The starting design is a nanobody, and it sits on its target mostly through its third CDR loop, with the first two loops and one face of the framework closing around the sides. The target is the T9SS C-terminal target domain-containing protein from Chryseotalea sanaruensis, or possibly one domain of it. These structures and binding calls are computed, not measured at the bench, so whether any of these designs really binds is unknown. Residues are numbered sequentially along each chain, not by an antibody scheme.

Target sequence: MTNARSLQITPDCDQFNVKVTVDQNNKVVLEVTGLKGKQLLHLVGNKGFAKQNISEEELNNLGKGSYVLIVIDQKGSENFCQKHVDFTIN
Starting design: QVQLVESGGGVVQAGGSLRLSCAASGSTSNILIMAWYRQAPGNVRRLVAAINKESGKANYEDSVRGRFTISRDNAENTVSLQMNSLKPEDTAIYYCNVPTWDPRLDEIVFSWGQGTQVTVSS

A model of the two together, with the target as the first chain:
Amino acid sequence: MTNARSLQITPDCDQFNVKVTVDQNNKVVLEVTGLKGKQLLHLVGNKGFAKQNISEEELNNLGKGSYVLIVIDQKGSENFCQKHVDFTIN
Amino acid sequence: QVQLVESGGGVVQAGGSLRLSCAASGSTSNILIMAWYRQAPGNVRRLVAAINKESGKANYEDSVRGRFTISRDNAENTVSLQMNSLKPEDTAIYYCNVPTWDPRLDEIVFSWGQGTQVTVSS
């Protein structure tokens, strides 16, 4: 289980929370609470992998590596929250 | 679409200072946040500091708080990172990042620079 990290520089993001758990079968479980708008997922890996708008199904097909999931609550074109969660697929 | 160009990286001894700069061009009218990430060898790209373009509110990763200062120049669409009291653990490629709204997709997309290397020797 890894806790989301955020620099908290945008307003009204305190209720937006993200947890990522990688179980013993390398299944990635994403738990999002307080979502007010459109959920977007961006993923960056340690081997140059980067994908915008990745699906939760795609999270369960990742290769071995270290990743940061950037979870966005897009409440409008100028209003969004983001949280960063590190995880590893062994 | 926003284009980002980083500069200011280099090699410096521990305890030294560097100032990174990132200039944004293109579709810059809806920039809300400008940020610096870094990627150390073998690790993922991690958020270091971010600044709200309108308010100037900034925040930092704990390991750099008190040593790094992020600032912006809204007239030039430039964000800078002043790095003082540098440590070998600060060695990384530093990337500028500017989230932008893409109206065709109705999605927030991330724009990344190509990175600038910072190497801190002991």
């Amino acid at each position: 289980m890894t806790n989301a990290r955020s620099l908290q520089i945008t307003p009204d993001c305190d209720q937006f929370n993200v947890k990522v758990t990688v179980d013993q079968n390398n299944k990635v479980v994403l738990e999002v609470t307080g979502l007010k708008g459109k959920q977007l997922l961006h993923l960056v890996g340690n081997k140059g992998f980067a994908k915008q708008n990745i699906s939760e199904e795609e999270l369960n097909n990742l290769g071995k590596g270290s990743y940061v999931l950037i979870v966005i609550d897009q409440k409008g074109s100028e209003n969004f929250c983001q949280k960063h969660v590190d995880f590893t697929i062994n | 679409q926003v284009q980002l160009v980083e500069s200011g990286g280099g090699v410096v001894q521990a305890g030294g200072s560097l100032r990174l700069s990132c200039a944004a061009s293109g579709s810059t009218s809806n920039i809300l946040i400008m940020a610096w990430y870094r990627q150390a060898p073998g690790n993922v790209r991690r958020l270091v500091a971010a600044i709200n373009k309108e308010s100037g509110k900034a925040n930092y990763e704990d390991s750099v708080r008190g040593r790094f200062t992020i600032s912006r120049d809204n007239a030039e669409n430039t964000v800078s990172l002043q790095m003082n009291s540098l440590k070998p653990e600060d060695t990384a490629i530093y990337y500028c990042n500017v989230p932008t709204w893409d109206p065709r997709l109705d999605e927030i997309v991330f724009s990344w620079g190509q990175g600038t290397q910072v190497t801190v020797s002991s």

In the starting model, CDR3 lies along the target's strands. The binder's Ile108 packs on Leu40, Ile72, Gln74 and Phe80 of the target, and Phe110 packs on His42, Ile70 and Ile72. Between them and the loop tip, Asp106 and Glu107 reach Lys38, Leu40, Asn53 and Gln74, while Trp101 rests on Ser77. From CDR1, Leu32 and Ile33 cover Phe80; from CDR2, Ala50, Asn52 and Lys57 gather around the target's Ile9. The framework contributes too: Arg46 forms a salt bridge with the target's Asp86, the side chain of Gln39 hydrogen-bonds to the backbone of Asn46, and Val44 packs along the Gly45 to Val68 region.

The first round pairs Asn59 to Ala in CDR2 with Ile108 to Leu in CDR3. The pair is predicted to bind far worse, and the working design stays as it is. Asn59 only grazes the target's Leu7 and Ile9, whereas Ile108 is buried among Leu40, Ile72, Gln74 and Phe80. With the edits made, the model finds no placement it trusts. Leucine is as greasy as isoleucine but differently shaped, which may matter in a packed spot, though the pair can't be separated.

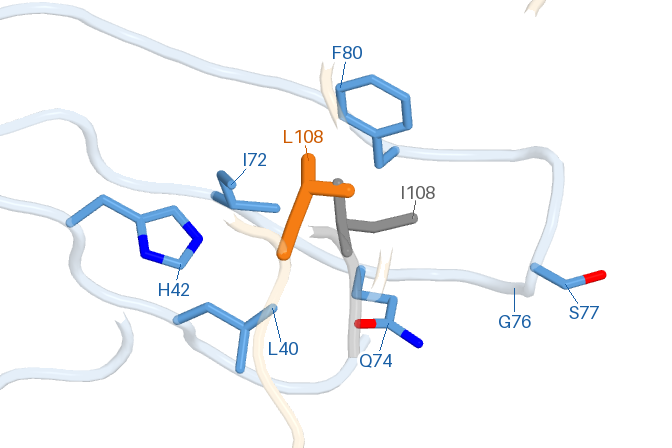
Ile108 to Leu laid onto the earlier pose, near target residues Leu40, Ile72, Gln74 and Phe80, with the old side chain gray, the new one orange and the target blue. In every panel, a dashed line is a polar contact in that particular model; some don't hold up in repeat predictions, and the text doesn't count them.

Next come Ile51 to Leu in CDR2 and Pro99 to Tyr in CDR3. This version ranks worse, and neither edit is kept. Residue 51 touches the target's Ile9 only lightly either way. Tyr99 still packs on Phe80 and adds packing and a hydrogen bond to Gln82, yet Gly42 loses its backbone bond to Asn46, and Asp106 loses its backbone bond to Lys38 and its side-chain bond to Gln74. The larger side chain may cost more nearby than it earns.

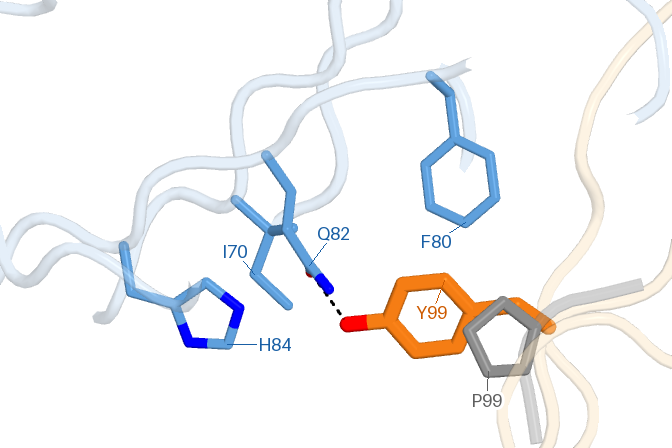
Pro99 to Tyr, beside target residues Phe80 and Gln82.

Lys53 to Arg in CDR2 and Trp101 to Phe in CDR3 are tried together. Predicted affinity rises, and both edits are carried into the working design. Residue 53 has no steady target contact before or after. Phe101 packs on the target's Ser77 as the tryptophan did, while Glu107 now packs on Lys38 and the side chain of Asp106 lets go of Gln74. A slimmer aromatic may suit the spot beside a small serine, but the contacts don't settle which edit helps.

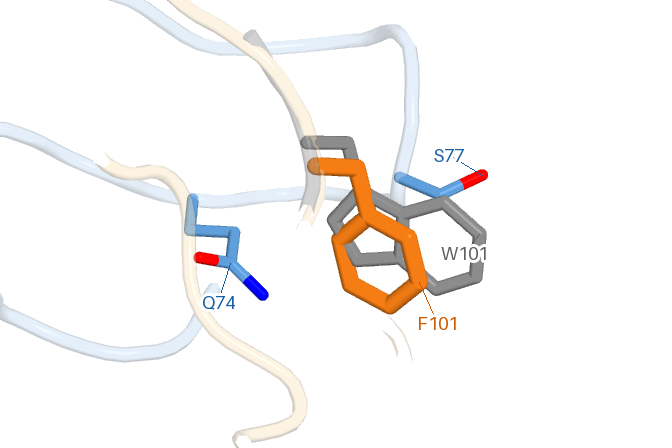
Trp101 to Phe, with target residues Gln74 and Ser77.

A single edit follows, Asp106 to Gln in CDR3. Computed binding goes down sharply, and the aspartate stays. In the working design its backbone hydrogen-bonds to both Lys38 and Gln74 of the target; with glutamine, no dependable pose emerges. Glutamine is longer and has no charge, so the likely loss is a negative group suited to the neighboring lysine.

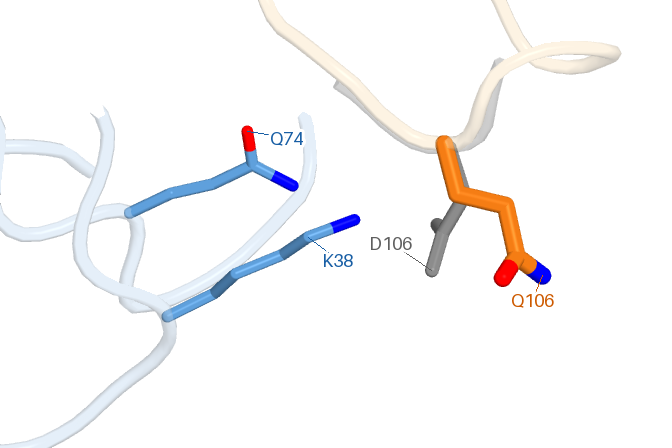
Asp106 to Gln laid onto the earlier pose, with target residues Lys38 and Gln74.

The next round joins Ala58 to Pro in CDR2 and Ile108 to Thr in CDR3. It comes out far behind in the prediction, so both positions revert. Ala58 makes only light contact with the target's Ile9. Ile108 packs on Gln74 and holds it through a backbone hydrogen bond, and the edited binder can't be placed with confidence. Threonine is more polar than isoleucine, a plausible handicap on this largely greasy strand face, but proline's stiffness at 58 could also contribute.

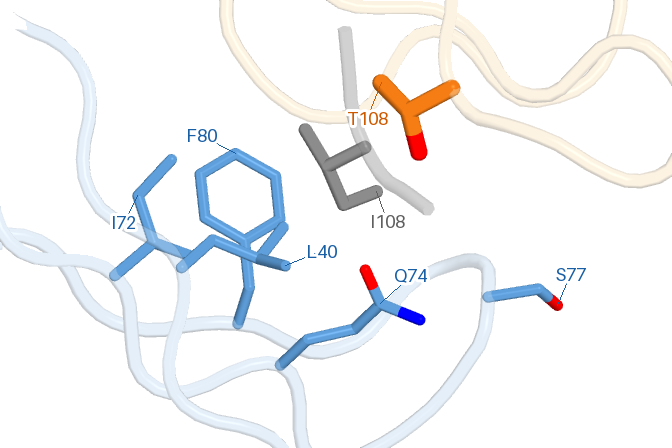
Ile108 to Thr laid onto the earlier pose, near target residues Leu40, Ile72, Gln74 and Phe80.

Two CDR3 residues change at once, Glu107 to Arg and Phe110 to Gln. The result ranks far worse, and the working design keeps both originals. Glu107 has a salt bridge with the target's Lys38, packs on Leu40 and hydrogen-bonds to Asn53; Phe110 packs on His42, Ile70 and Ile72 and bonds to Gln52 through its backbone. The model commits to no pose for the double edit. An arginine facing Lys38 would set like charges together, though the pair alone can't show which change does the damage.

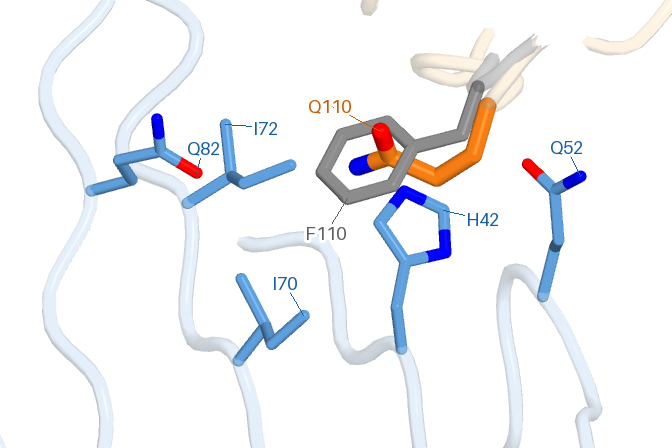
Phe110 to Gln laid onto the earlier pose, with target residues His42, Gln52, Ile70 and Ile72.

Phe101 to Ile and Leu105 to Ile, both in CDR3, make up the following round. Predicted affinity holds about level, and the edits are not carried forward. Ile101 still packs on the target's Ser77, and Ile105 brushes Lys38 and Asn53 where the leucine brushed only Lys38. The side chain of Lys57 picks up a hydrogen bond to the backbone of Gln8, while Asp106 loses its backbone bond to Lys38. Position 101 may simply need something greasy, aromatic or not.

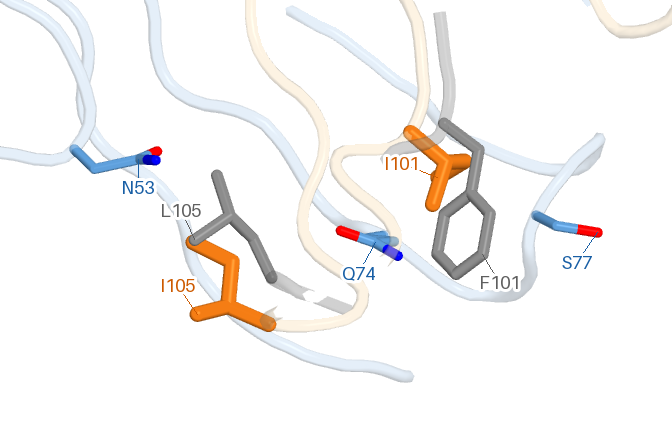
Phe101 to Ile and Leu105 to Ile, around target residues Asn53, Gln74 and Ser77.

In CDR2, Asn52 to Ala is tested alone. It is predicted to bind worse, and the asparagine remains. Asn52 packs on the target's Ile9; the alanine barely reaches it. Tyr37 gains a hydrogen bond to His84 and Ala50 moves into packing contact with Ile9, but these don't make up the difference. The shorter side chain probably leaves Ile9 less well covered.

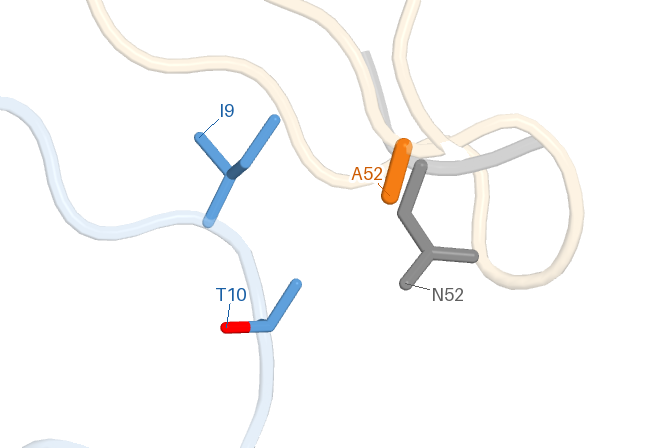
Asn52 to Ala, with target residues Ile9 and Thr10.

The same position then goes the other way in size, Asn52 to Trp. Computed binding drops by a large margin, and asparagine stays again. The packing on Ile9 gives way to a model with no trustworthy pose. Tryptophan is much bulkier, and the likeliest reading is that there isn't room for it against this stretch of the target.

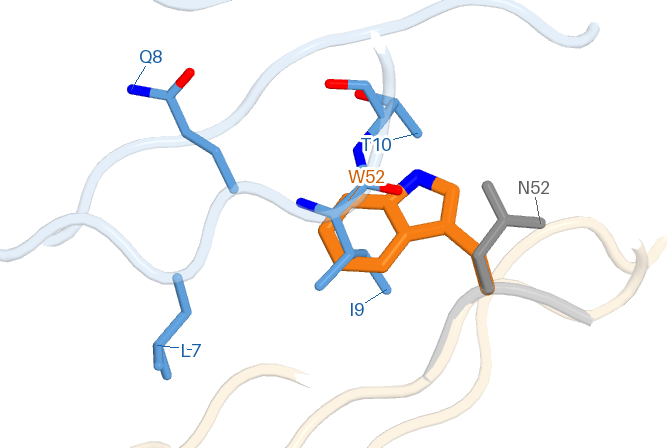
Asn52 to Trp laid onto the earlier pose, near target residues Leu7, Gln8, Ile9 and Thr10.

Three neighbors in CDR3 are edited together: Asp106 to Gln, Val109 to Leu and Phe110 to Ser. The triple ranks far worse, and none of it is kept. Asp106 and Phe110 are anchored as before, and Val109 only skims Gln52 and Asn53 of the target. No reliable placement survives. Since Asp106 to Gln is already this damaging by itself, the round says little about the other two edits.

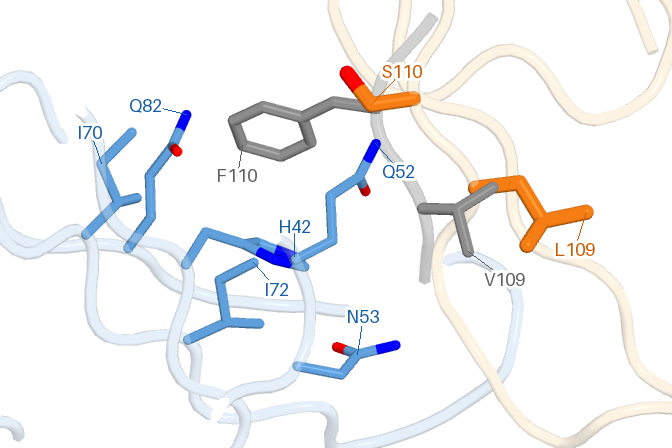
Phe110 to Ser and Val109 to Leu laid onto the earlier pose, with target residues His42, Gln52, Asn53, Ile70 and Ile72.

Asn30 to Asp is a lone edit in CDR1. Its predicted affinity is essentially unchanged, and the working design keeps asparagine. Asn30 has no steady contact with the target, while Asp30 ends up near Glu78, another negative charge. Tyr37 gains a hydrogen bond to His84. Any repulsion from Glu78 is presumably too weak to show, or is offset elsewhere.

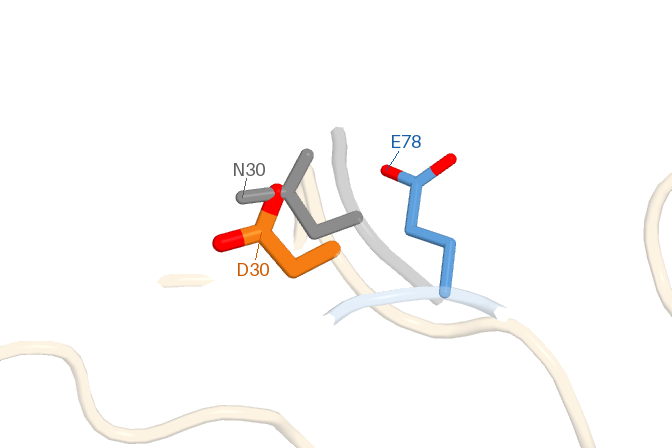
Asn30 to Asp, close to the target's Glu78.

CDR3 takes another pair, Phe101 to Leu and Ile108 to Pro. In the prediction it comes out far behind, and both residues are restored. Phe101 packs on the target's Ser77, and Ile108 packs on Gln74 and bonds to it through its backbone; the edited loop gets no confident position. Proline restricts the backbone, and it sits exactly where the backbone makes contact, so it is the more likely culprit, though not a proven one.

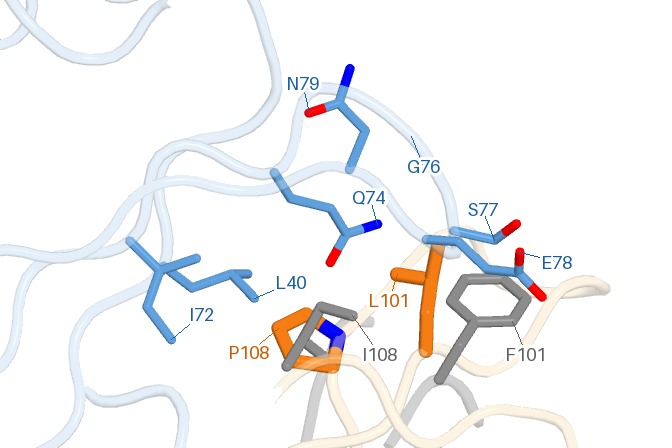
Ile108 to Pro and Phe101 to Leu laid onto the earlier pose, among target residues Leu40, Ile72, Gln74 and Ser77.

Glu107 to Arg now returns without a partner. It is predicted to bind far worse, so glutamate holds its place. The salt bridge with Lys38, the packing on Leu40 and the hydrogen bond to Asn53 all vanish, and the binder settles in a different pose where Arg107 merely skims His42 and Gln52. Like charges on Arg107 and the target's Lys38 probably push the original arrangement apart.

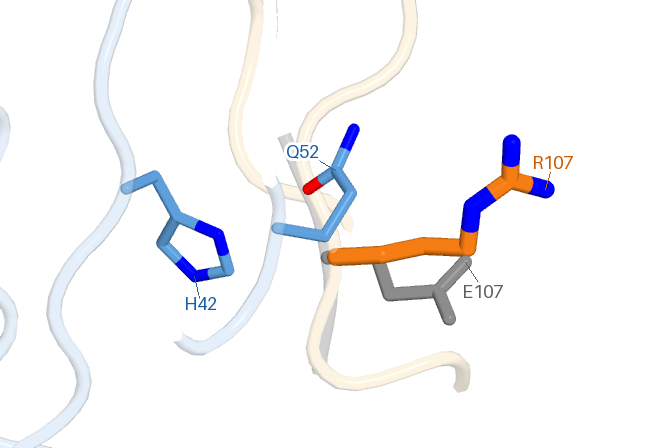
Glu107 to Arg, with the old binder laid onto the new pose, near target residues His42 and Gln52.

In CDR1, Ile33 to Gln is tried alone. This one ranks better, and Gln33 joins the working design. The isoleucine packs on the target's Ile9 and Phe80. The glutamine keeps both contacts and adds a hydrogen bond to Gln82. A polar side chain that can still lie against its greasy neighbors seems to suit this mixed patch.

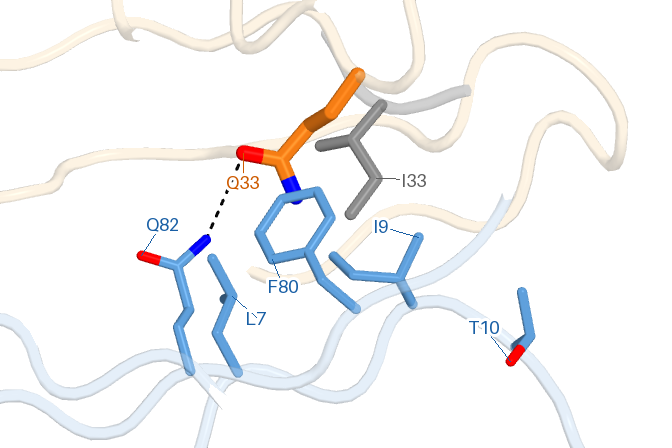
Ile33 to Gln, with target residues Ile9, Phe80 and Gln82.

Pro99 to Arg and Leu105 to Asp are the next CDR3 pair. Computed binding falls a long way, and neither edit stays. Pro99 packs on the target's Phe80 and Leu105 lightly touches Lys38; afterwards there is no pose to rely on. An aspartate near Lys38 might look attractive on charge alone, so the old contacts don't explain the size of the loss or assign it to either edit.

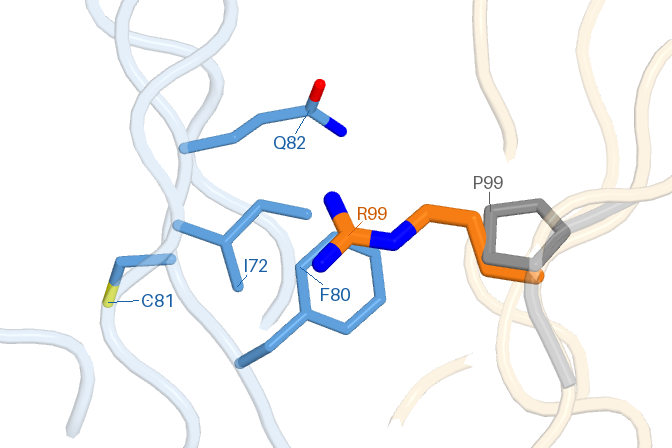
Pro99 to Arg laid onto the earlier pose, near target residues Ile72, Phe80 and Gln82.

Phe101 to Ser is made singly. Its predicted affinity falls steeply, and phenylalanine remains. On paper the contacts look healthy: Ser101 still packs on the target's Ser77 and adds a side-chain hydrogen bond to its backbone, Gly42 bonds to Asn46, and Ile108 gains packing on Leu40 and Ile72. The contact list therefore doesn't account for the drop; losing a large greasy side chain is the plainest guess.

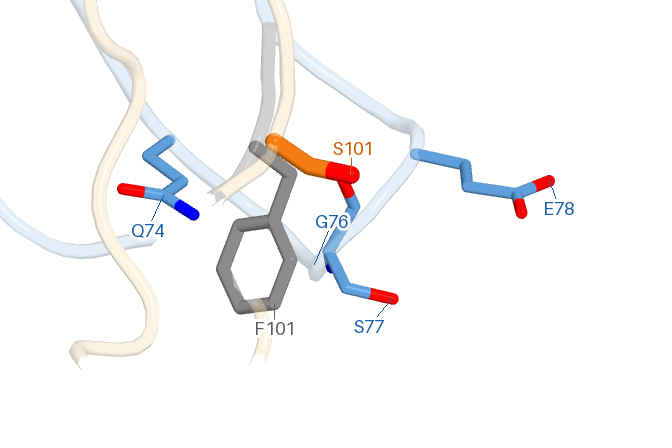
Phe101 to Ser, with target residues Gln74, Ser77 and Glu78.

A triple edit combines Lys57 to Arg in CDR2 with Pro99 to Ala and Glu107 to Leu in CDR3. Together they come out ahead in the prediction, and all three enter the working design. Where Lys57 only grazed Gln8 and Ile9, Arg57 packs on the target's Asp12 and forms a salt bridge with it. Ala99 still packs on Phe80. Leu107 gives up the salt bridge to Lys38 but packs on Leu40 and Asn53, and Asp106 takes over the salt bridge. The new charge pair at Asp12 is an appealing explanation, but the three effects are not separated.

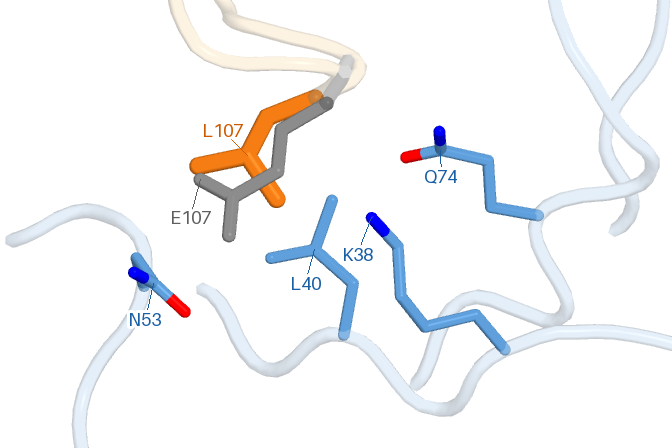
Glu107 to Leu, with target residues Lys38, Leu40, Asn53 and Gln74.

Leu107 to Phe and Phe110 to Gly are then changed together. The pair ranks far worse, and the working design is left alone. Leu107 packs on the target's Leu40 and Asn53, and Phe110 on His42, Ile70 and Ile72; the edited binder has no confident pose. Glycine removes the whole aromatic side chain at 110, a likely source of trouble, though the larger residue at 107 may share the blame.

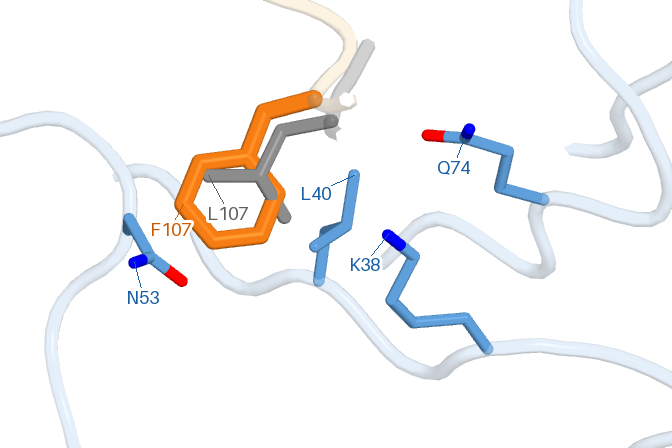
Leu107 to Phe laid onto the earlier pose, with target residues Lys38, Leu40, Asn53 and Gln74.

The best design overall is therefore the one carrying Gln33, Arg53, Arg57, Ala99, Phe101 and Leu107, and it is predicted to bind far better than the starting nanobody.

Best design: QVQLVESGGGVVQAGGSLRLSCAASGSTSNILQMAWYRQAPGNVRRLVAAINRESGRANYEDSVRGRFTISRDNAENTVSLQMNSLKPEDTAIYYCNVATFDPRLDLIVFSWGQGTQVTVSS

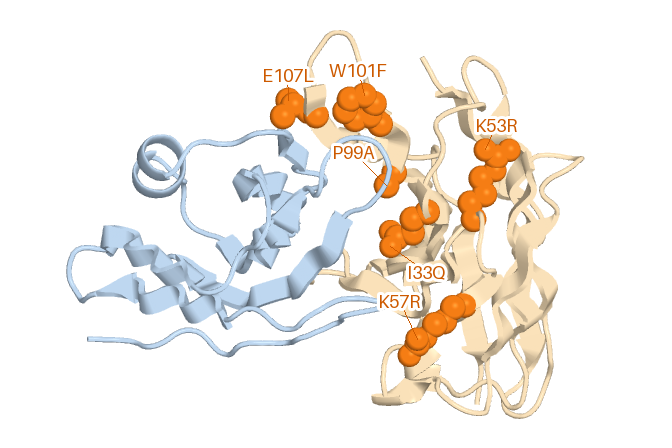
The whole final complex, target pale blue and binder pale orange, with the side chains that differ from the start as orange spheres.

What this target seems to want, as far as the predictions go, is a CDR3 that keeps its greasy residues on the strands and its negative charge by Lys38. Position 106 favors aspartate; glutamine fails even alone. Position 107 accepts glutamate or leucine over Leu40 and Asn53, but not arginine. Position 108 favors isoleucine, since leucine, threonine and proline all lose, though always in company. Phe110 belongs over His42, Ile70 and Ile72; every replacement loses, again never tested alone. At 101, by Ser77, a greasy side chain is favored and serine is not. At 99, against Phe80, small proline or alanine looks safer than tyrosine or arginine, with the same doubt about partners.

Around that core, glutamine at 33 is favored for reaching Gln82 while covering Phe80. Asparagine at 52 is the right size beside Ile9, with alanine too small and tryptophan apparently too large. Arginine at 57 is a promising match for Asp12, though its own share of the gain is unproven. Position 30 looks tolerant. The framework contacts, notably Arg46 with Asp86, Gln39 with Asn46, and Val44 along its strand, persist in the best model but were never varied, so keeping them is the cautious choice.